The target is NAD kinase from Bacillota, the enzyme that phosphorylates NAD to NADP. Its site spans a helical patch (L58, H78, L82, L85), a strand stretch (R137 to L143) and loops bearing the basic residues K42, R248 and K264.

Target sequence: MNSKKIILCPNPNRDQGMTVTRAAEKILRELGFQTVVCSPFKDQRPGLFAGYEVRPLLQELRDADLLITFGGDGTILHLAKLVALNKIPVLGINMGGLGFVAELEAGELDALRKLGQWNFAVEQRMMLDVAVLREGRQIFTNLGLNDAVIREGPISHVIHLKISSDGRHLTDIAGDGVIIATPTGSTAYSLSAGGPVVEPEAQTMVVTPICTHNMRFSSYVLSPEHTLTVELERNGRKPVYLFVDESRPFALRSDDRVVVRRSKHVTKLARLSERSFCEIFAQKMLPGGLNDEK

The starting design, an 88-residue helical minibinder: SVDEAVDEYLDENIAMVLHIDPDDALTMYNVLVDEFLASQGVQVDLDGQAKLEEIGFPVEEVPYSNPEEQQELKAEMFPLLAKVVKAN

Co-folded model of the target and the binder:
């Protein structure tokens, strides 16, 4: 009936015993889909997958039509680069309540039957292209769904950053670092550092300082059409690191330039429900559950 | 063995690099190396990152237009990846 292939990516720590995954698989196979199981994380023991044959994710992504996660926003974030580079939509099944990116709760699996018509809405989440230029050469590139973070470590120290927009000076930061976030990332590290919440439909880049020492600096909300450049001050003897989402740290040198811009890639999210960002945000960020009427 | 694990990884995944838009090749390479090192239980801490840079880990140009270029990329990457895994 269907020629479509769906990858099931359960986090075994969130779907113990694969109960929700098996229930979802039954629905999808009743609809005629081909299903395969892949591990979303690298160090998962095979026995945690309750008898499933775990297929290599990178191999299966080549011809997949949809990837379904069983976990939370962190699982989707972990896979975001791979699915974006392969142009595959993701449908998140949340194993612990609604997240900002996940689409369904574990108890809402009947909604998967809507996939049978293969006409579900696809929300496109803006991503960042992040590059490091060293001696005029692009020596590092990466892709971020949430943010690019430039900060101190491992020993705390003040760093000095110069930020430019389209070649023109924007601000100087003296502190622990800076976060450049997408709207999706505005509810992650940027929010914890004092940045604004930005709804996903508002195409922006948000620049949020981390613990500034010498100035009153608010977050900047900028057009996504700008190219941001972050440069280290010449007295950067202490280590400074770049992170792009969950990437390993990239050690910056004093003459490096970090270039951040909106990516041509997006994370495609399959949408089956009609819940709005405002509804999700109210549930996630407000203490309304403790004040429920009885 | 380590050498076998690196060789199998390159055989299974280098075609992904070759089928991705050329503009994305360096990004995909960095993503694939992160995934491989983690699959081998290698934790790349800040000292490990310095070692990766010392051995020329980043590839500024990725050859990927045909099977011969695929083999050249594999031959260049194999000693570097195996060295990193063996050092851990």
């Amino acid at each position: 009936m269907n020629s479509k292939k769906i990858i099931l990516c359960p986090n075994p720590n969130r779907d113990q015993g694969m109960t929700v995954t098996r229930a979802a698989e039954k629905i999808l196979r009743e609809l005629g889909f081909q299903t395969v199981v892949c591990s979303p994380f690298k160090d998962q023991r095979p026995g945690l997958f309750a008898g499933y044959e775990v297929r290599p994710l990178l191999q299966e992504l080549r011809d997949a039509d949809l990837l379904i996660t069983f976990g939370g926003d962190g699982t989707i974030l972990h896979l975001a680069k791979l699915v974006a580079l392969n142009k595959i939509p993701v449908l998140g099944i949340n194993m612990g309540g609604l997240g900002f990116v996940a689409e369904l709760e574990a108890g809402e699996l009947d909604a998967l039957r809507k996939l049978g018509q293969w006409n579900f809405a696809v929300e496109q989440r803006m991503m960042l292209d992040v590059a490091v230029l060293r001696e005029g050469r692009q020596i590092f590139t990466n892709l971020g769904l949430n943010d690019a973070v430039i900060r101190e470590g491992p020993i705390s120290h003040v760093i000095h950053l110069k930020i430019s927009s389209d070649g023109r000076h924007l601000t100087d930061i003296a502190g622990d670092g800076v976060i450049i976030a997408t709207p999706t990332g505005s509810t992650a590290y940027s929010l914890s550092a004092g940045g604004p919440v930005v709804e996903p439909e508002a195409q922006t880049m948000v620049v949020t300082p981390i613990c500034t020492h010498n100035m009153r600096f608010s977050s900047y909300v900028l057009s996504p059409e700008h190219t941001l450049t972050v440069e280290l001050e010449r007295n950067g003897r202490k280590p400074v690191y770049l992170f792009v989402d969950e990437s390993r740290p990239f050690a910056l040198r004093s003459d490096d330039r970090v270039v951040v811009r909106r990516s041509k890639h997006v994370t495609k999210l399959a949408r089956l429900s009609e819940r709005s960002f405002c509804e999700i945000f109210a549930q996630k960020m407000l203490p309304g559950g403790l004040n429920d009427e009885k | 063995s380590v050498d076998e694990a690196v060789d199998e990884y390159l055989d299974e995944n280098i075609a992904m690099v070759l089928h991705i838009d050329p503009d994305d090749a360096l990004t995909m390479y960095n993503v694939l190396v992160d995934e491989f090192l983690a699959s081998q239980g290698v934790q790349v801490d800040l000292d490990g990152q310095a070692k990766l840079e010392e051995i020329g880990f980043p590839v500024e140009e990725v050859p990927y237009s045909n099977p011969e270029e695929q083999q050249e990329l594999k031959a260049e990457m194999f000693p570097l990846l195996a060295k990193v895994v063996k050092a851990n």

Nothing here is measured: structures and outcomes are all computed predictions. Each round applies script-chosen edits to the incumbent, the best design so far.

Round 1 makes D24E and A38R in binder helix 2. D24 salt-bridges target K264 and contacts L85 and H265, while A38 rests against target K42. Predicted affinity drops sharply, and the starting design stays. The variant cannot be placed reliably, so I can only guess that the longer glutamate fits poorly or the arginine repels K42.

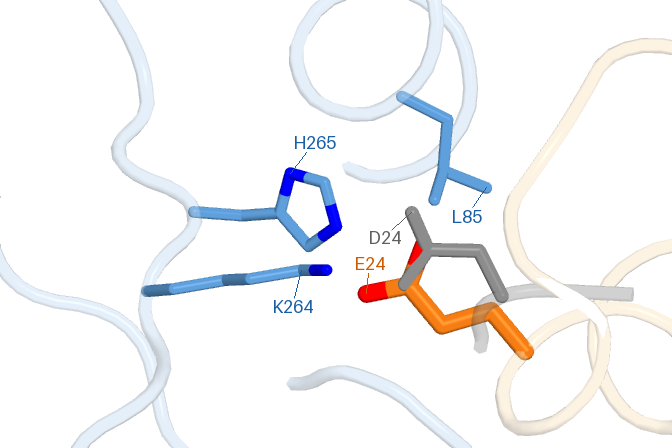
D24E near target L85, K264 and H265, with the old side chain gray, the new one orange and target residues blue. Only one of the repeated predictions is pictured each time, with dashes for its possible hydrogen bonds; the text counts only contacts that most of the models share.

Round 2 tries L32K and E35Q, also in helix 2. L32 sits against target L58, and E35 grazes target K42, H78 and L82. This binder is predicted to fall far short of the incumbent. No trustworthy pose emerges. Putting a charge into a leucine-leucine contact is a plausible cause, though losing the acid could matter too.

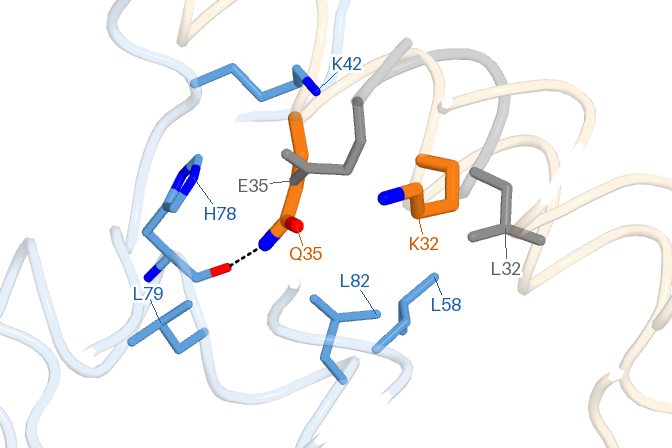
L32K and E35Q with target K42, L58, H78 and L82.

Round 3 pairs N13Y in helix 1 with A50E in helix 3. N13 touches target L58, and A50 has no steady partner. Modelled affinity improves greatly, and both edits carry forward. E50 salt-bridges target R253. Y13 holds no steady contact, but binder E12 now reaches target K42 and L58, and binder H19 hydrogen-bonds to target R62's backbone. A few packing contacts disappear elsewhere. The tyrosine may help by reseating helix 1.

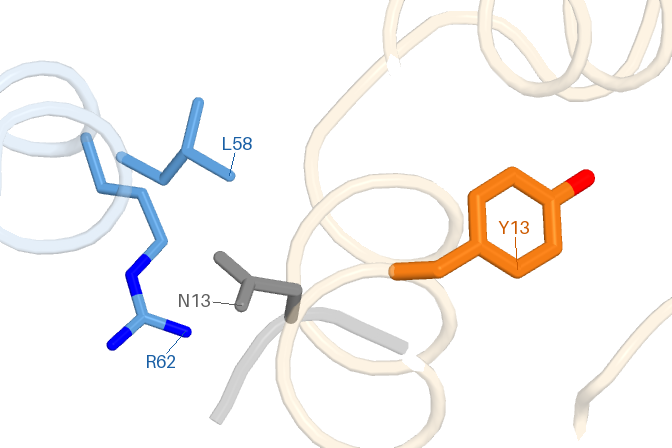
N13Y with target L58 and R62.

Round 4 makes Q49V and E53L in helix 3. Both old residues touch target F250; Q49 also hydrogen-bonds to target A251's backbone, and E53 salt-bridges target R134. The prediction classes the pair as affinity-reducing, so it is dropped. The new side chains still pack there, but neither can form those polar bonds, which probably explains the cost.

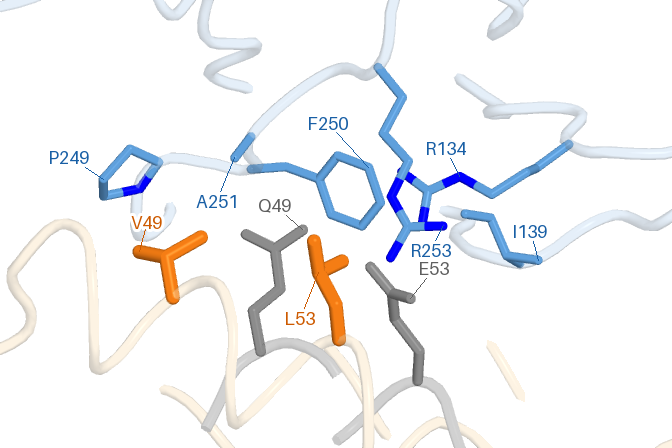
Q49V and E53L with target R134, F250 and A251.

Round 5 tries A15P, at a helix 1 residue skimming target R62, and E50A, at the partner of target R253. I read the prediction as a non-event for binding, and the incumbent stays. P15 still skims R62, and the salt bridge disappears. That bridge looks dispensable, which points toward N13Y in round 3 without isolating it.

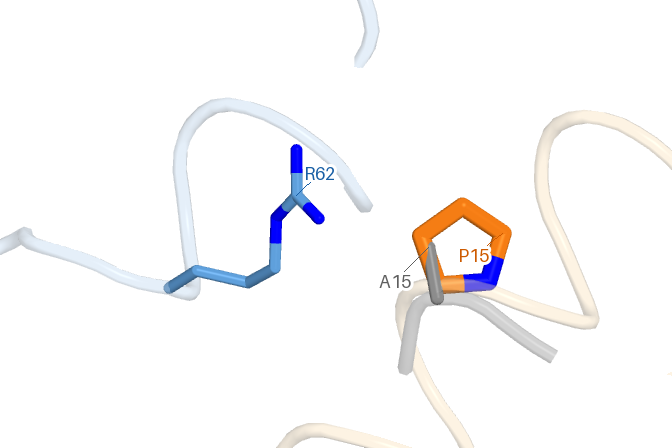
A15P beside target R62.

Round 6 makes L37P in helix 2 and V44Y in the following loop. V44 leans on target R248, which L37 only brushes. Expected affinity is greatly reduced, and both are discarded. There is no reliable pose to inspect, but proline may break the helix, or tyrosine may be too bulky.

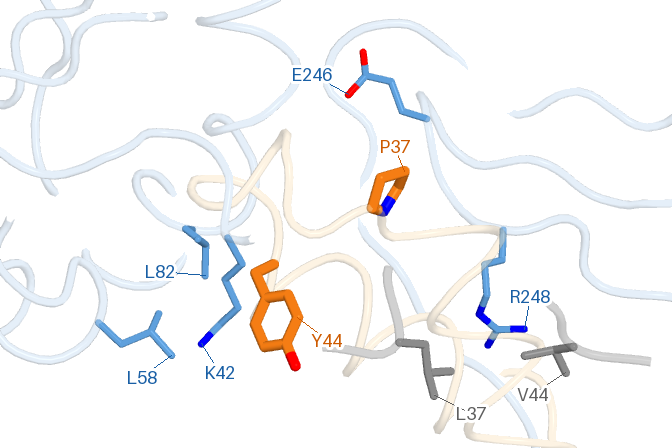
L37P and V44Y with target residues including E246 and R248.

Round 7 brings Y9F in helix 1 and P58L in helix 3, neither position steadily touching the target. The variant is predicted to outperform the incumbent and replaces it. The new residues make no steady contact either, and binder H19 loses its hydrogen bond, so contacts don't explain the gain. Replacing proline might steady helix 3.

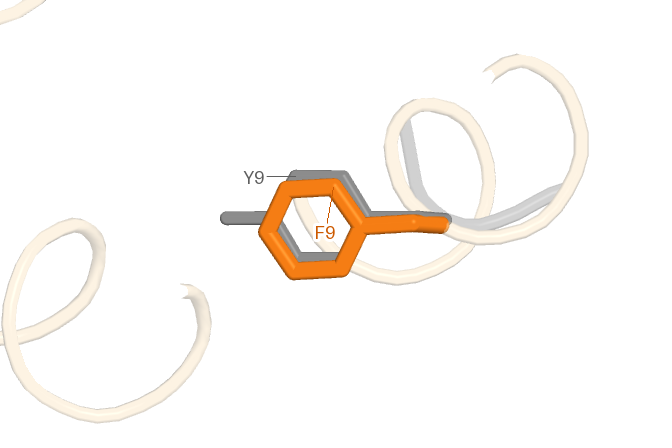
Y9F, with no target residue close enough to draw.

Round 8 tries E35R and L52Y. E35 now hydrogen-bonds to target H78 and the K42 backbone, while L52 in helix 3 grazes target R248. Computed affinity worsens sharply, and neither edit survives. The pose shifts: R35 meets target P40 and L82, Y52 has no steady partner, and binder Q49 loses its hydrogen bond. I suspect a positive charge is unwelcome beside target K42.

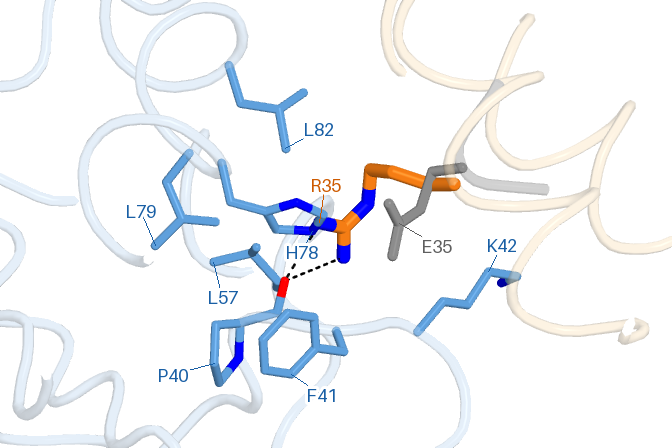
E35R with target P40, K42, H78 and L82.

Round 9 makes T27I and F57D. T27 in helix 2 hydrogen-bonds to target T141, and F57 in helix 3 lies against target R137 and I139. The pair is predicted to be affinity-neutral and isn't kept. I27 packs against target L85, T141 and N142, and D57 salt-bridges R137. One position trades polar bonds for packing and the other does the reverse, perhaps evenly.

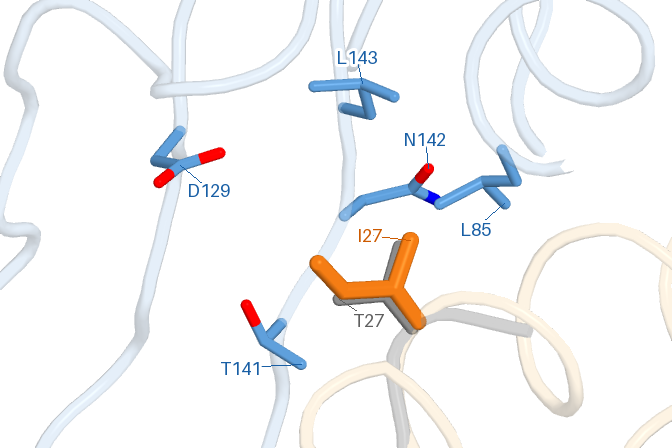
T27I with target L85, T141, N142 and L143.

Round 10 tries D34E and F36R in helix 2. D34 holds target R248 by a salt bridge and a hydrogen bond to its backbone, and F36 brushes target K42. I see a large predicted loss for binding, so the incumbent stands. E34 pairs with target R137 instead, and R36 has no steady contact. The longer acid may not fit against R248, though the arginine could share the blame.

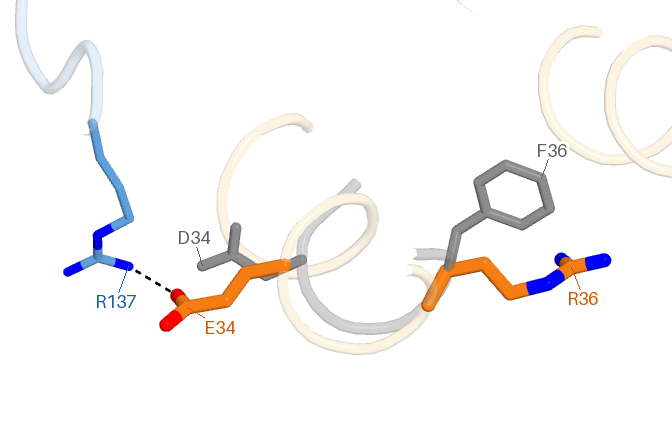
D34E and F36R with target R137.

Round 11 makes N30R and E60L. N30 in helix 2 touches target F140 and hydrogen-bonds to the T141 backbone, while E60 in helix 3 hydrogen-bonds to target Q138. Predicted affinity is about unchanged, and neither is adopted. R30 lies along target F140 and N142, and L60 lets go. Those hydrogen bonds seem expendable, or the new packing compensates.

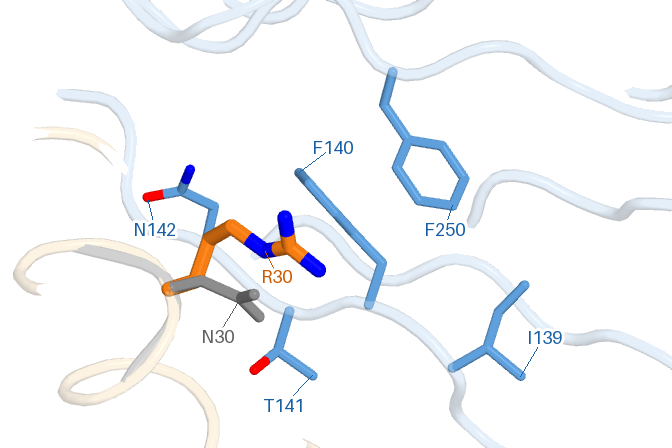
N30R with target F140, T141 and N142.

Round 12 tries L32D and S39Q in helix 2, where L32 meets target L58 and S39 meets target K42 and D43. This binder is predicted to badly underperform the incumbent and is dropped. It finds no dependable pose. Both charges at position 32 have now accompanied large losses, suggesting a need for a hydrophobe, though neither was tested alone.

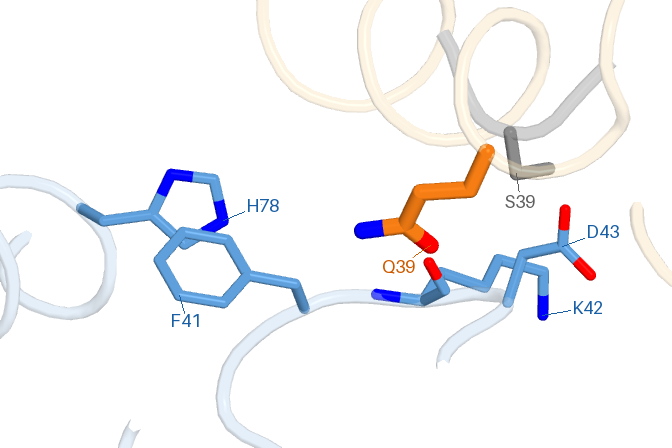
S39Q with target F41, K42, D43 and H78.

Round 13 makes E12Y and M16I in helix 1. Both old residues touch target L58; E12 also salt-bridges target K42, and M16 reaches target N86. Modelled affinity is roughly maintained, and the incumbent stays. I16 loses contact, but Y12 packs against that leucine and hydrogen-bonds to its backbone, possibly offsetting the losses.

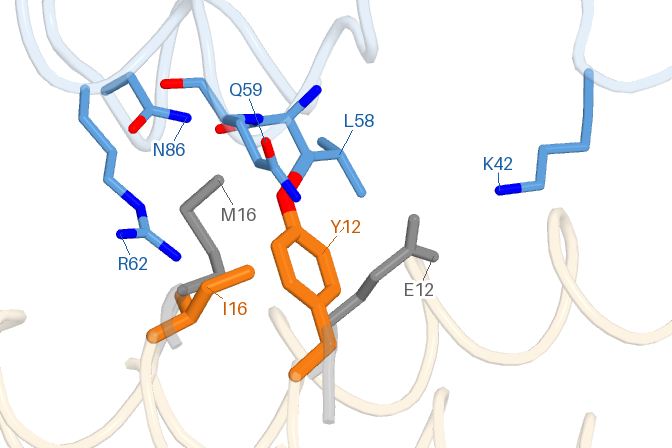
E12Y and M16I with target K42, L58 and N86.

Round 14 tries D34N and E53Q, at the acids paired with target R248 and R134 respectively. The prediction is affinity-neutral, and the pair isn't kept. Both salt bridges go, but N34 retains its packing and hydrogen bond with R248, and Q53 still touches target F250. Shape seems to matter more than charge at 34, and Q49V becomes the likelier culprit in round 4.

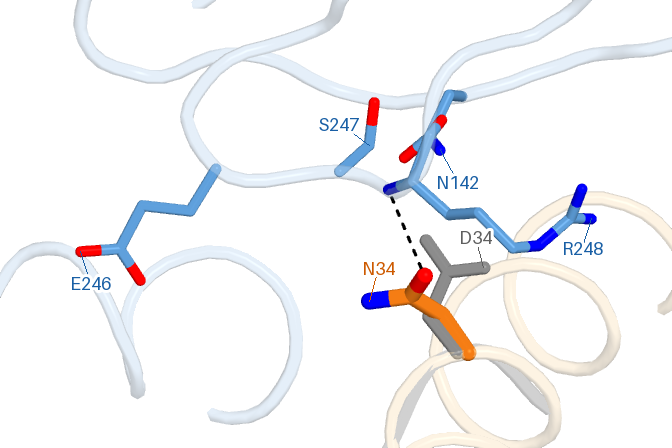
D34N with target N142, S247 and R248.

Round 15 makes D34S and E35K, where D34 grips target R248 and E35 engages target K42 and H78. The way I see it, this is a heavy predicted loss, and both are rejected. No pose is convincing. Serine may be too short, and lysine may be repelled by K42.

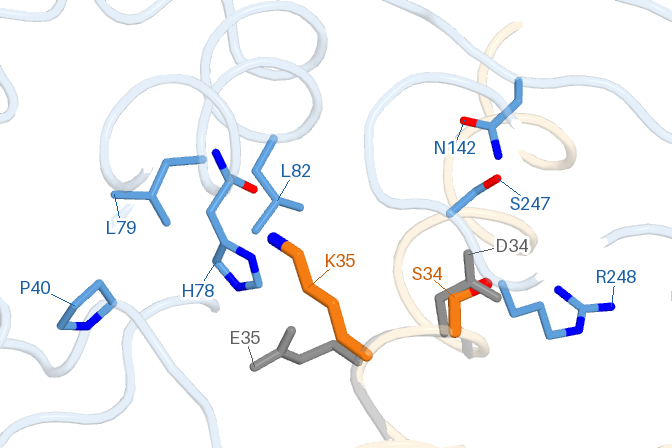
D34S and E35K with target P40, H78, L82 and R248.

Round 16 tries V59A in helix 3 and E76K in helix 4, both at positions lacking steady target contact. Predicted affinity improves, and this becomes the incumbent. Neither new residue engages the target, so contacts offer no explanation. An effect on the binder's own fold is possible.

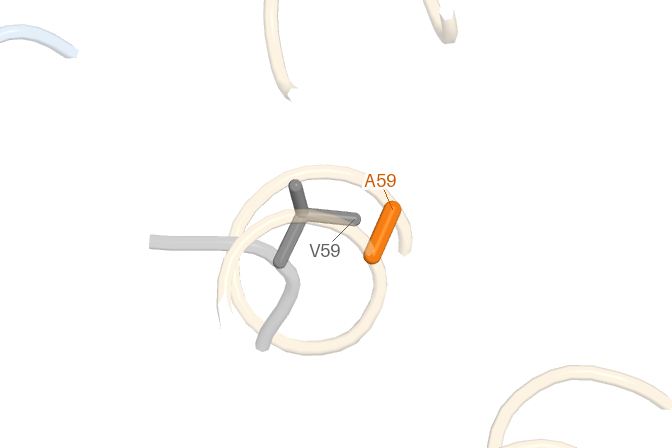
V59A, with no target residue close enough to draw.

Round 17 makes L46R and F57A in helix 3. L46 just reaches target A251, and F57 covers target R137 and I139. The variant is expected to perform like the incumbent, which stays. R46 grazes A251 and A57 only brushes R137. As in round 9, the aromatic ring seems optional.

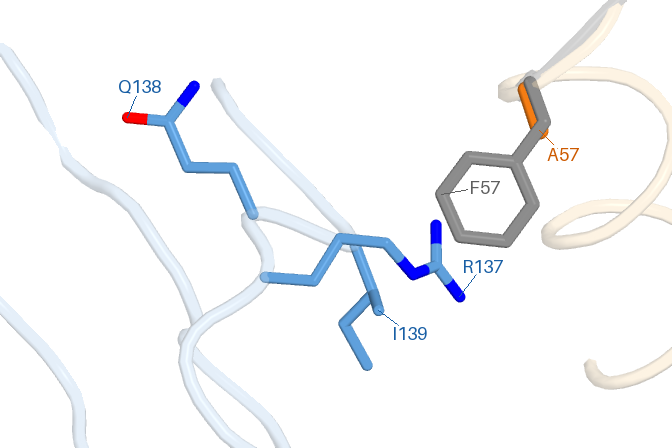
F57A with target R137, Q138 and I139.

The best design comes from round 16, carries Y9F, N13Y, A50E, P58L, V59A and E76K, and is predicted to bind far better than the start: SVDEAVDEFLDEYIAMVLHIDPDDALTMYNVLVDEFLASQGVQVDLDGQEKLEEIGFLAEEVPYSNPEEQQELKAKMFPLLAKVVKAN

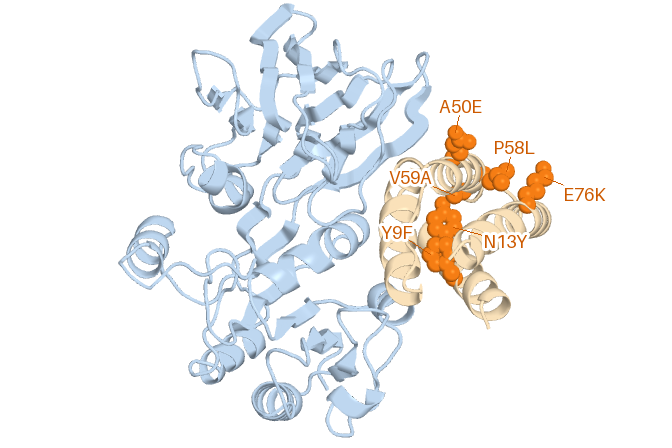
The final complex, with the target pale blue, the binder pale orange and side chains changed from the start as orange spheres.

The predictions favor an intact binder helix 2 as the core of the interface. That means aspartate at 24 for target K264 and H265, a hydrophobe at 32 for target L58, aspartate or asparagine at 34 for target R248, and glutamate at 35 for target K42 and H78. In helix 3, they favor glutamine at 49 to hydrogen-bond with target A251's backbone. Since edits came in pairs, each assignment is an inference.

Binder positions 12, 16, 27, 30, 50 and 57 look more forgiving, and most retained edits lie outside direct contact, so the supporting helices are worth varying. The predictions argue against charge at 32, a base at 35, longer acids at 24 or 34, and proline within helix 2.